# Designing a nanobody against a putative pre-16S rRNA nuclease

Target, a putative pre-16S rRNA nuclease (possibly one domain of it) from a Planctomycetota bacterium: MGKLLGLDHGDKRFGIALSDAGKVIATPRRVVEGVAALWDAIGALVEEEDIEAIVLGLPLNMDGSEGPRARKVIEFSRELEKRTGLQVYFWDERLSSFEAESALSEAGVHGHKRKSKVDMVAAQIILQGYLNDLNEEPPVTQG

Starting binder, a 113-residue nanobody: QVQLVESGGGLVQPGRSLRLSCAASGYTVIGHLWAWYRQAPGKQRELVASILGPGSINYADSVKGRFTISRDNGKNTVYLQMNSLKPEDTAVYYCNVNLNTYWGQGTQVTVSS

Co-folded model of the target and the binder:
């Protein structure tokens, strides 16, 4: 029973969250700056935390259509699979930064620490959304 | 190996309904961006509806209120319920995962009086 790693793919920074081994709760873990450092961090986490799969935020356009950012992230997911040997799943990240910003404002978090906390809270929100969907067992749907 | 199989197309009169199915193997319906596209003769393929999760559903303006995308995790299947069909809905409908990563063969929908 391995853990899941949630990943918020930003322009400069990457937010990371981890699940528990039961795949119920997501917790923010860290922020990494730069792609080279990201590979090192993911490699270490895969070994250290017994990661079995990755959940990657997918930045769809607000109308739900594909755009250059979503295509870039899907291309990145292939490199991520290649490097880690792990399956990559996607979750909607269109509102995750907004939700992370709102949560931090309610908690009174300001200043230079806010940006790194936003990214890892966004990763937490992405991963938790996937976990909630995964853990629901919907009834059989008759269309 | 990934396989997407569409079914449920056909010839119907305007105002009628059809339900398209996309049975998938190789990818789970949870954790991937599933979409229906359509292509009418002489036109470019266009997005009709997409689903990544319960709060992540999108529709083209031309089908809002008439079409519903859904999924069944137990059957690993994605659906498109098409109500109040119009002649303008005539097209080949394609199931797609993760922005052009894999496509089905398509199913023909024809709406004609």
């Amino acid at each position: 029973m391995g853990k899941l790693l949630g990943l918020d793919h930003g322009d400069k920074r990457f937010g990371i969250a981890l699940s528990d081994a039961g795949k119920v709760i997501a917790t923010p873990r860290r922020v990494v700056e730069g792609v080279a450092a990201l590979w090192d961090a993911i490699g270490a986490l895969v070994e250290e935390e017994d990661i079995e799969a990755i959940v990657l935020g997918l930045p769809l356009n607000m109308d739900g259509s594909e755009g250059p950012r979503a295509r870039k992230v899907i291309e990145f997911s292939r490199e991520l699979e290649k490097r880690t040997g792990l399956q990559v799943y996607f979750w909607d990240e269109r509102l995750s930064s907004f939700e992370a910003e709102s949560a931090l404002s309610e908690a009174g978090v300001h200043g230079h620490k806010r940006k790194s906390k936003v990214d890892m809270v966004a990763a937490q929100i992405i991963l938790q959304g996937y976990l909630n969907d995964l853990n629901e067992e919907p009834p059989v749907t008759q269309g | 190996q990934v396989q997407l199989v569409e079914s449920g197309g056909g010839l119907v009169q305007p105002g009628r309904s059809l339900r398209l199915s996309c049975a998938a193997s190789g990818y789970t319906v949870i954790g991937h961006l599933w979409a229906w596209y359509r292509q009418a003769p002489g036109k470019q393929r266009e997005l009709v509806a997409s689903i990544l999760g319960p709060g992540s559903i999108n529709y083209a303006d031309s089908v809002k209120g008439r079409f519903t995308i859904s999924r069944d995790n137990g059957k690993n299947t994605v659906y498109l319920q098409m109500n109040s069909l119009k002649p303008e809905d005539t097209a080949v409908y394609y199931c797609n995962v993760n922005l052009n990563t894999y496509w089905g063969q398509g199913t023909q929908v024809t709406v004609s009086s």

The site centered on the target's strand residues L58 and Y89 through D92. Around them lay helical residues (A70, R71, I74, R78, Y130, D133, L134) and loop residues (L60, D63 through G67, R94). Numbering is sequential along each chain and follows no antibody scheme.

All structures and binding effects here were computed, and none was measured experimentally. Each variant was built on and compared with the parent, the best design up to that point. Mutated positions always belong to the binder.

## Variant 1

L to N at position 52 (CDR2) was paired with L to R at position 99 (CDR3). L52 had packed against the target's L58, F90, W91 and D92, and L99 against its E66, A70 and I74. Predicted affinity decreased sharply, and no reliable binding pose emerged. Both mutations put polar groups on largely hydrophobic surfaces, so either could have been responsible.

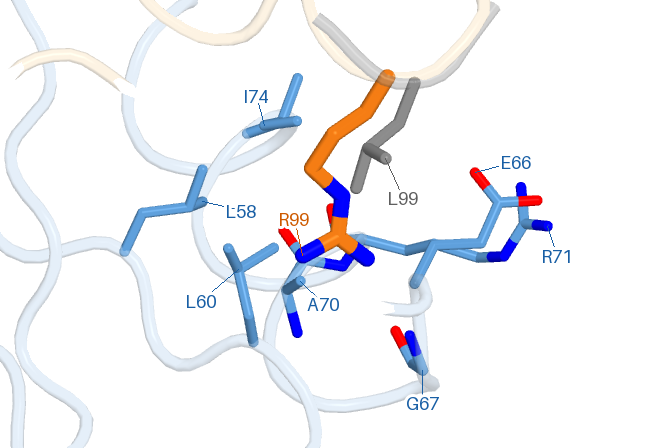
L to R at position 99, overlaid on the parent's pose, with the old side chain gray, the new one orange and target residues including E66, A70 and I74 blue. Only one of the repeated predictions is pictured each time, with dashes for its possible hydrogen bonds; the text counts only contacts that most of the models share.

## Variant 2

Two CDR3 mutations came together: N to Y at position 98, which had rested on target F90, and L to V at position 99, which had touched target E66, A70 and I74. The predicted effect was strongly negative. The complex could not be modelled with confidence; tyrosine may have been too bulky, or valine too short.

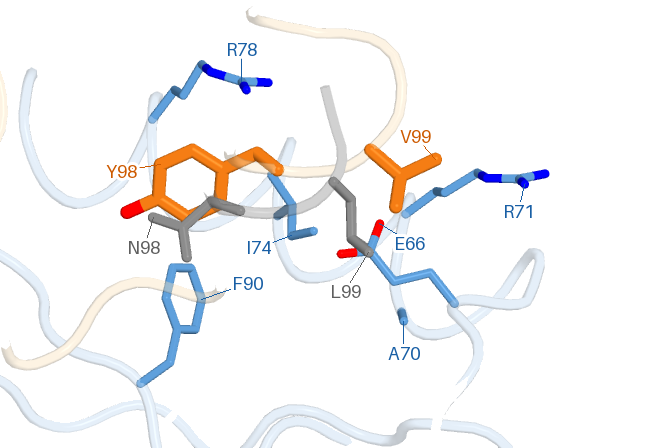
N to Y at position 98 and L to V at position 99, near target A70, I74 and F90.

## Variant 3

G to W at position 53 replaced a CDR2 glycine that only grazed target W91 and D133. This was a far poorer predicted binder. The tryptophan packed on target W91, but binder L52 lost target L58 and binder L99 lost target A70. Making room for the ring probably displaced more useful contacts.

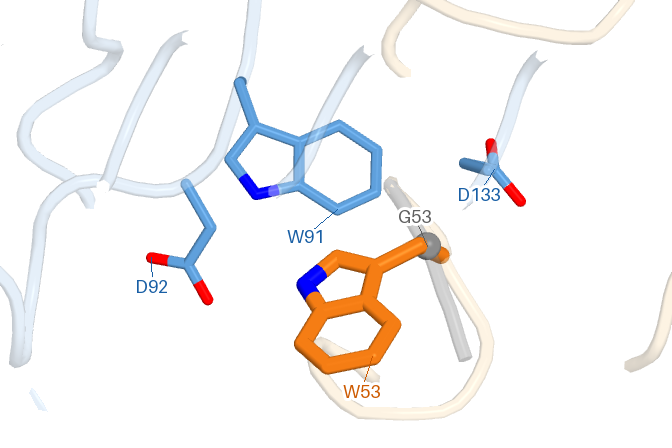
G to W at position 53, near target W91, D92 and D133.

## Variant 4

G to D at position 31 (CDR1) accompanied L to F at position 52. G31 had formed a backbone-to-backbone hydrogen bond with target F90, and L52 had lain on target L58 and F90 through D92. The pair was predicted to be highly deleterious and gave no dependable pose. Either larger residue could have crowded the target's strands.

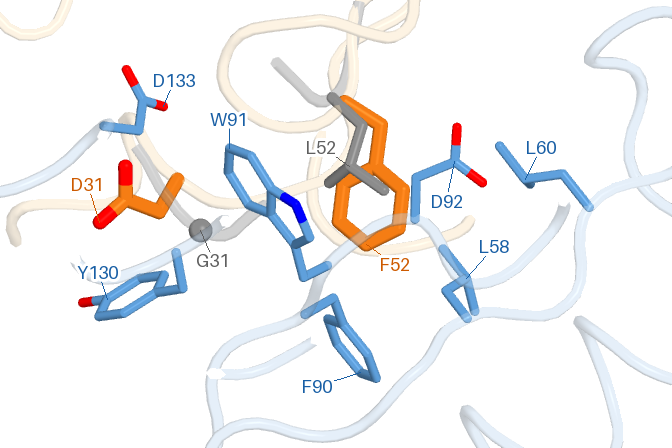
G to D at position 31 and L to F at position 52, overlaid on the parent's pose near target L58, F90 and W91.

## Variant 5

H to N at position 32 (CDR1) was combined with L to M at position 99. H32 had packed on target Y89, and L99 on target E66, A70 and I74. Predicted affinity increased, and this variant became the parent.

M99 kept the leucine's partners and added target R71, while N32 only brushed target Y89 and F90. Binder L33 gained target E66, though binder T101 lost its hydrogen bond to target R78. The longer, flexible methionine may have fitted the helix better, but neither mutation was tested alone.

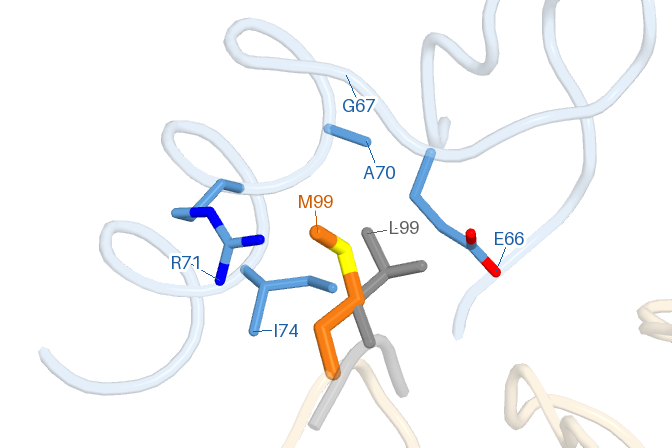
L to M at position 99, near target E66, A70, R71 and I74.

## Variant 6

L to D at position 52 changed only the leucine lying on target L58, F90, W91 and D92. It was predicted to be very harmful, leaving no credible pose. Aspartate likely gave up hydrophobic packing while placing a negative charge beside the target's acidic D92.

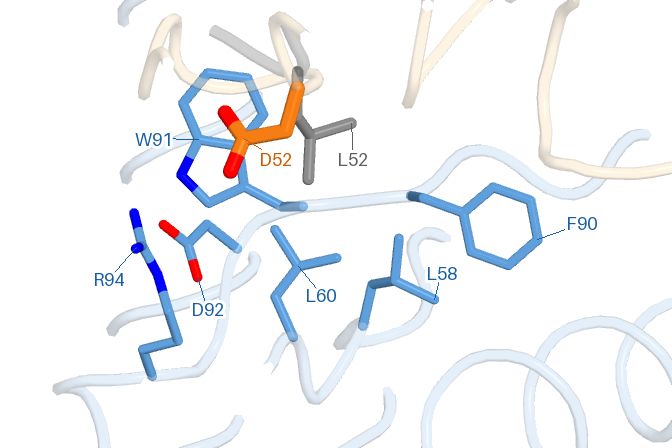
L to D at position 52, overlaid on the parent's pose near target L58, W91 and D92.

## Variant 7

L to I at position 52, on the same strand patch, was joined by G to L at position 53, which had lightly touched target W91 and D133. Predicted affinity fell steeply, and the binder could not be placed reliably. Isoleucine preserved hydrophobicity, so its different branching or the added bulk at 53 may have been the cause.

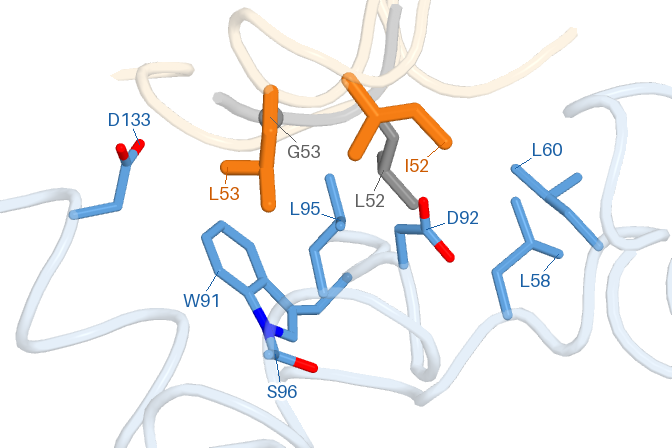
L to I at position 52 and G to L at position 53, near target L58, W91 and D133.

## Variant 8

N to D at position 32 altered a residue in marginal contact with target Y89 and F90. The predicted effect was severely negative, with no trustworthy pose. Such sparse contacts did not explain the loss, although a charge may have been costly beside these aromatic residues.

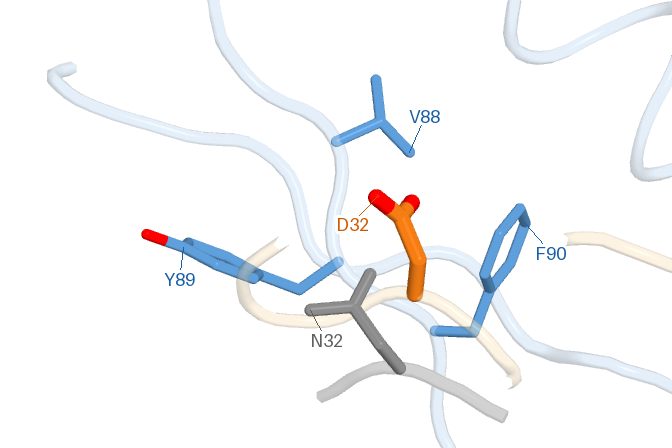
N to D at position 32, near target V88, Y89 and F90.

## Variant 9

N to H at position 58 replaced a CDR2 residue that packed on target G64. The result was a better predicted binder and became the parent. H58 touched target G64 and S65 and hydrogen-bonded to the backbone of target D63, and the bond from binder T101 to target R78 returned. The ring plausibly suited this loop by offering both a flat surface and a hydrogen-bonding group.

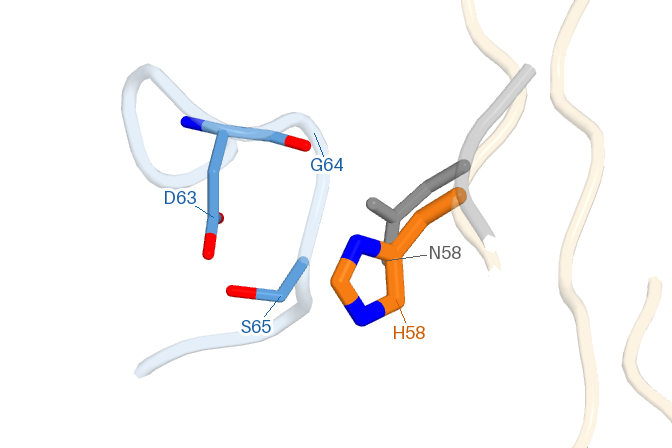
N to H at position 58, near target D63, G64 and S65.

## Variant 10

G to S at position 31 added a small side chain where the backbone bonded to target F90. This was predicted to be strongly deleterious. The pose shifted, the bond disappeared, and S31 merely grazed target Y89.

Binder I30 lost target Y130 and D133, and binder L33 lost target L58. New contacts from binder Y27 to target Q87 and Y89, and from binder V29 to Y89, did not compensate. Close backbone pairing probably depended on glycine's small size or flexibility.

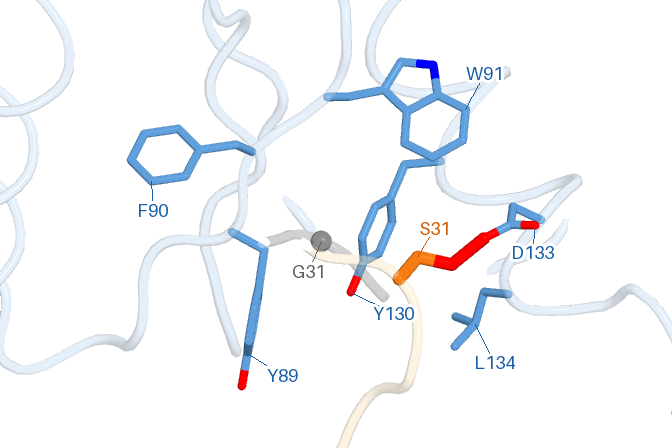
G to S at position 31, near target Y89, F90 and W91.

## Variant 11

M to Y at position 99 replaced the side chain spanning target E66, A70, R71 and I74. Predicted affinity decreased. Y99 gained a hydrogen bond to target E66 and kept R71 and I74, but lost A70. Binder L33 also lost target E66, and binder T101 its bond to target R78. The rigid ring seemingly followed the helix less well than methionine.

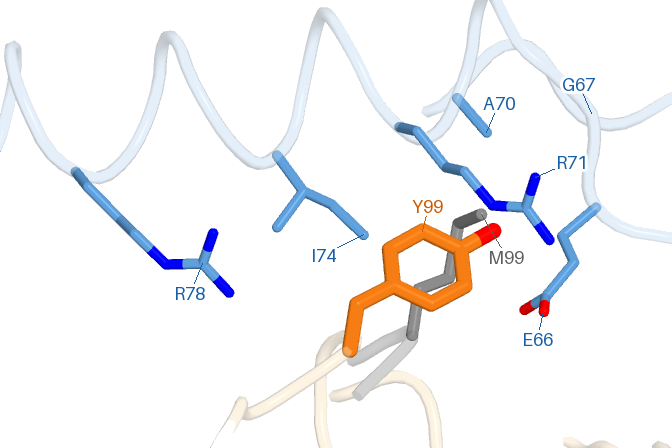
M to Y at position 99, near target E66, A70, R71 and I74.

## Variant 12

G to E at position 55 changed a CDR2 residue whose backbone hydrogen-bonded to target R94. The mutation was predicted to be about neutral and was not carried forward. E55 lacked that bond and only skimmed target D92, suggesting that this position contributed little.

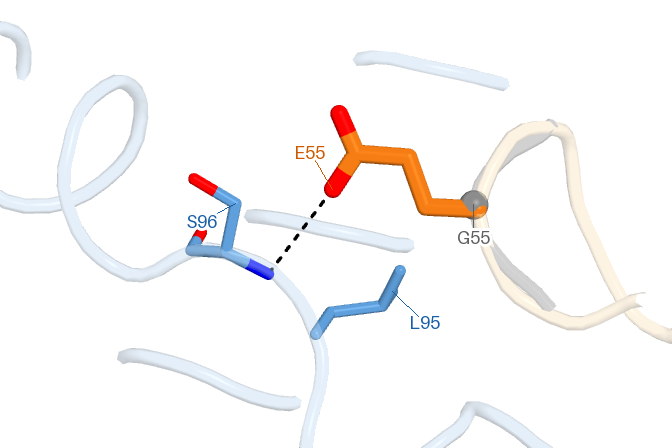
G to E at position 55, near target L95 and S96.

## Variant 13

L to W at position 52 came with P to E at position 54. L52 had covered target L58 and F90 through D92, while P54 scarcely touched target W91 and D133. The variant was a much poorer predicted binder, with no convincing pose. Tryptophan may have been oversized, or glutamate may have loosened CDR2 or repelled target D133.

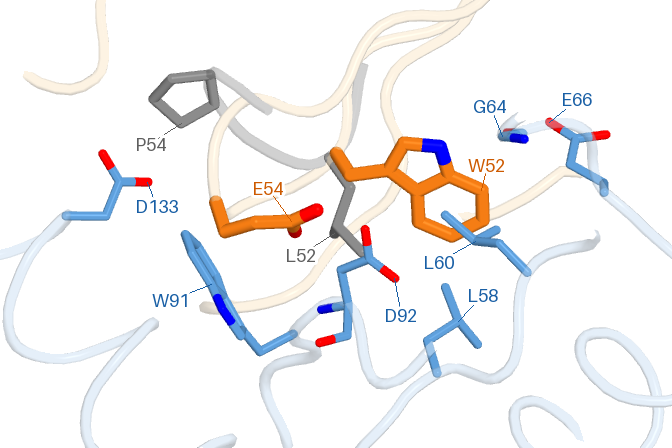
L to W at position 52 and P to E at position 54, overlaid on the parent's pose near target L58, W91 and D133.

## Variant 14

L to M at position 52, again on the strand patch, was paired with G to F at position 53, at the fringe of target W91 and D133. Together they were predicted to be very harmful, and the pose was uncertain. Bulk at 53 would fit the result of variant 3, leaving methionine's own effect unknown.

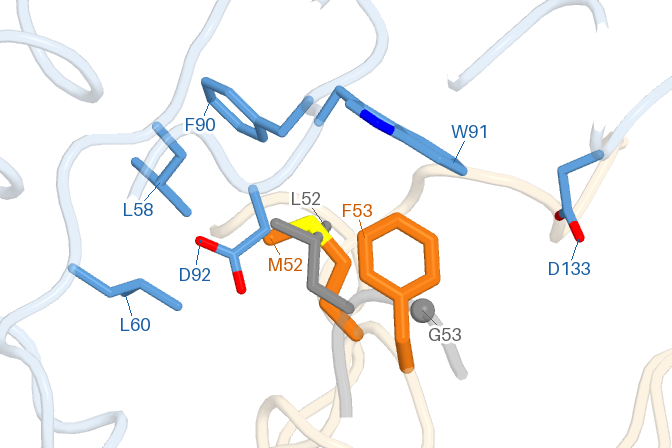
L to M at position 52 and G to F at position 53, near target L58, W91 and D133.

## Variant 15

P to F at position 54 removed a proline with only faint contact to target W91 and D133. Predicted affinity dropped greatly, and no reliable complex was obtained. Direct contacts did not account for this; proline may have held CDR2 in shape.

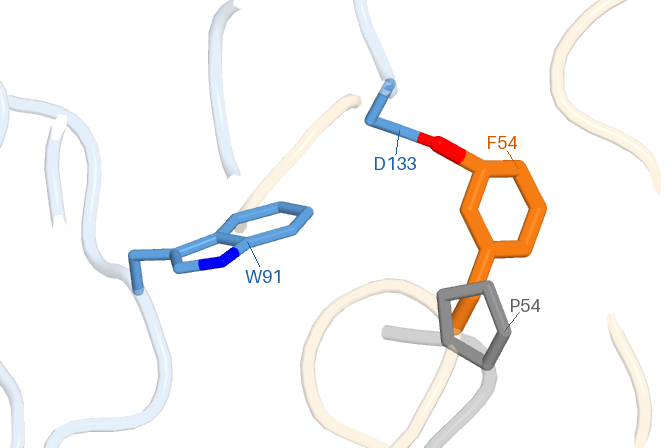
P to F at position 54, near target W91 and D133.

## Variant 16

I to R at position 30 replaced a CDR1 residue packed on target Y130, D133, L134 and E137. The predicted effect was positive, and the mutation was kept. R30 lost E137 but retained the other three, adding a salt bridge to D133 and a hydrogen bond to its backbone. Binder N98 also gained target I74. Arginine's long stem probably preserved the packing while its charged tip engaged the aspartate.

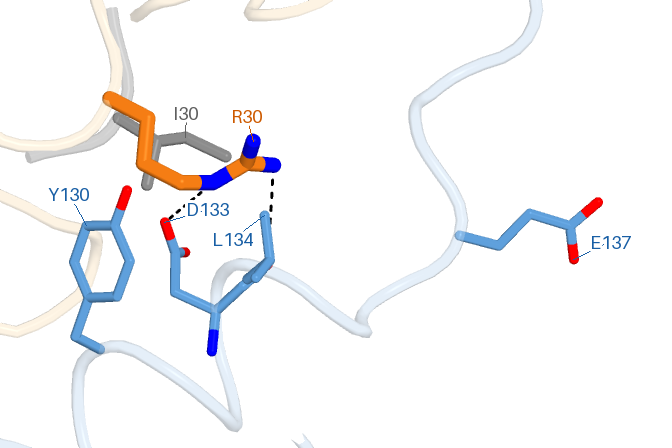
I to R at position 30, near target Y130, D133, L134 and E137.

## The resulting design

The best design overall was variant 16: QVQLVESGGGLVQPGRSLRLSCAASGYTVRGNLWAWYRQAPGKQRELVASILGPGSIHYADSVKGRFTISRDNGKNTVYLQMNSLKPEDTAVYYCNVNMNTYWGQGTQVTVSS

It carried I to R at position 30, H to N at position 32, N to H at position 58 and L to M at position 99. It was a far better predicted binder than the starting nanobody, and its interface was modelled with confidence.

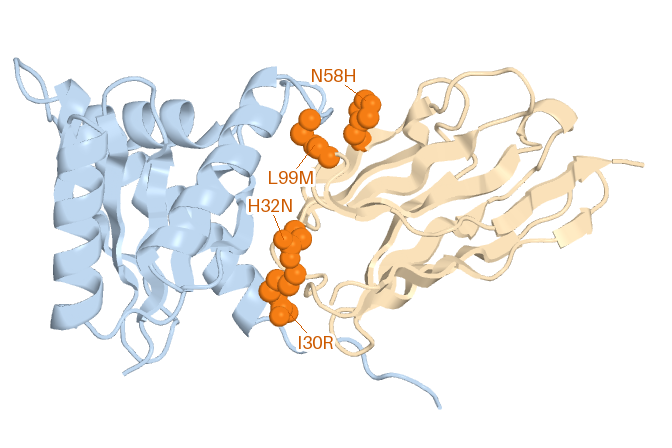
The final complex, with the target pale blue, the binder pale orange and the side chains that differ from the start as orange spheres.

## What the target wants from a binder

At the central strands, the predictions favored glycine at binder position 31, pairing with the backbone of target F90, and leucine at 52, packing on target L58 and F90 through D92. Every variant that altered L52 fared far worse, although only aspartate was tested alone.

Around this core, they favored side chains that extended existing contacts: arginine at 30 for target D133, histidine at 58 for the target's D63 to S65 loop, and flexible, hydrophobic methionine at 99 along target A70, R71 and I74. Methionine arrived together with N32, so its share of the gain remained uncertain. Unmutated binder residues supplied further polar contacts, including Y37 to target E66, S56 to target D92, R71 to target D133 and T101 to target R78.

The predictions argued against a side chain at 31, aspartate at 32 or 52, bulk at 53, replacing P54, and tyrosine at 99. Light contact did not make a position safe to change: of the lightly touching or backbone-bonded positions mutated alone, only 55 tolerated its substitution.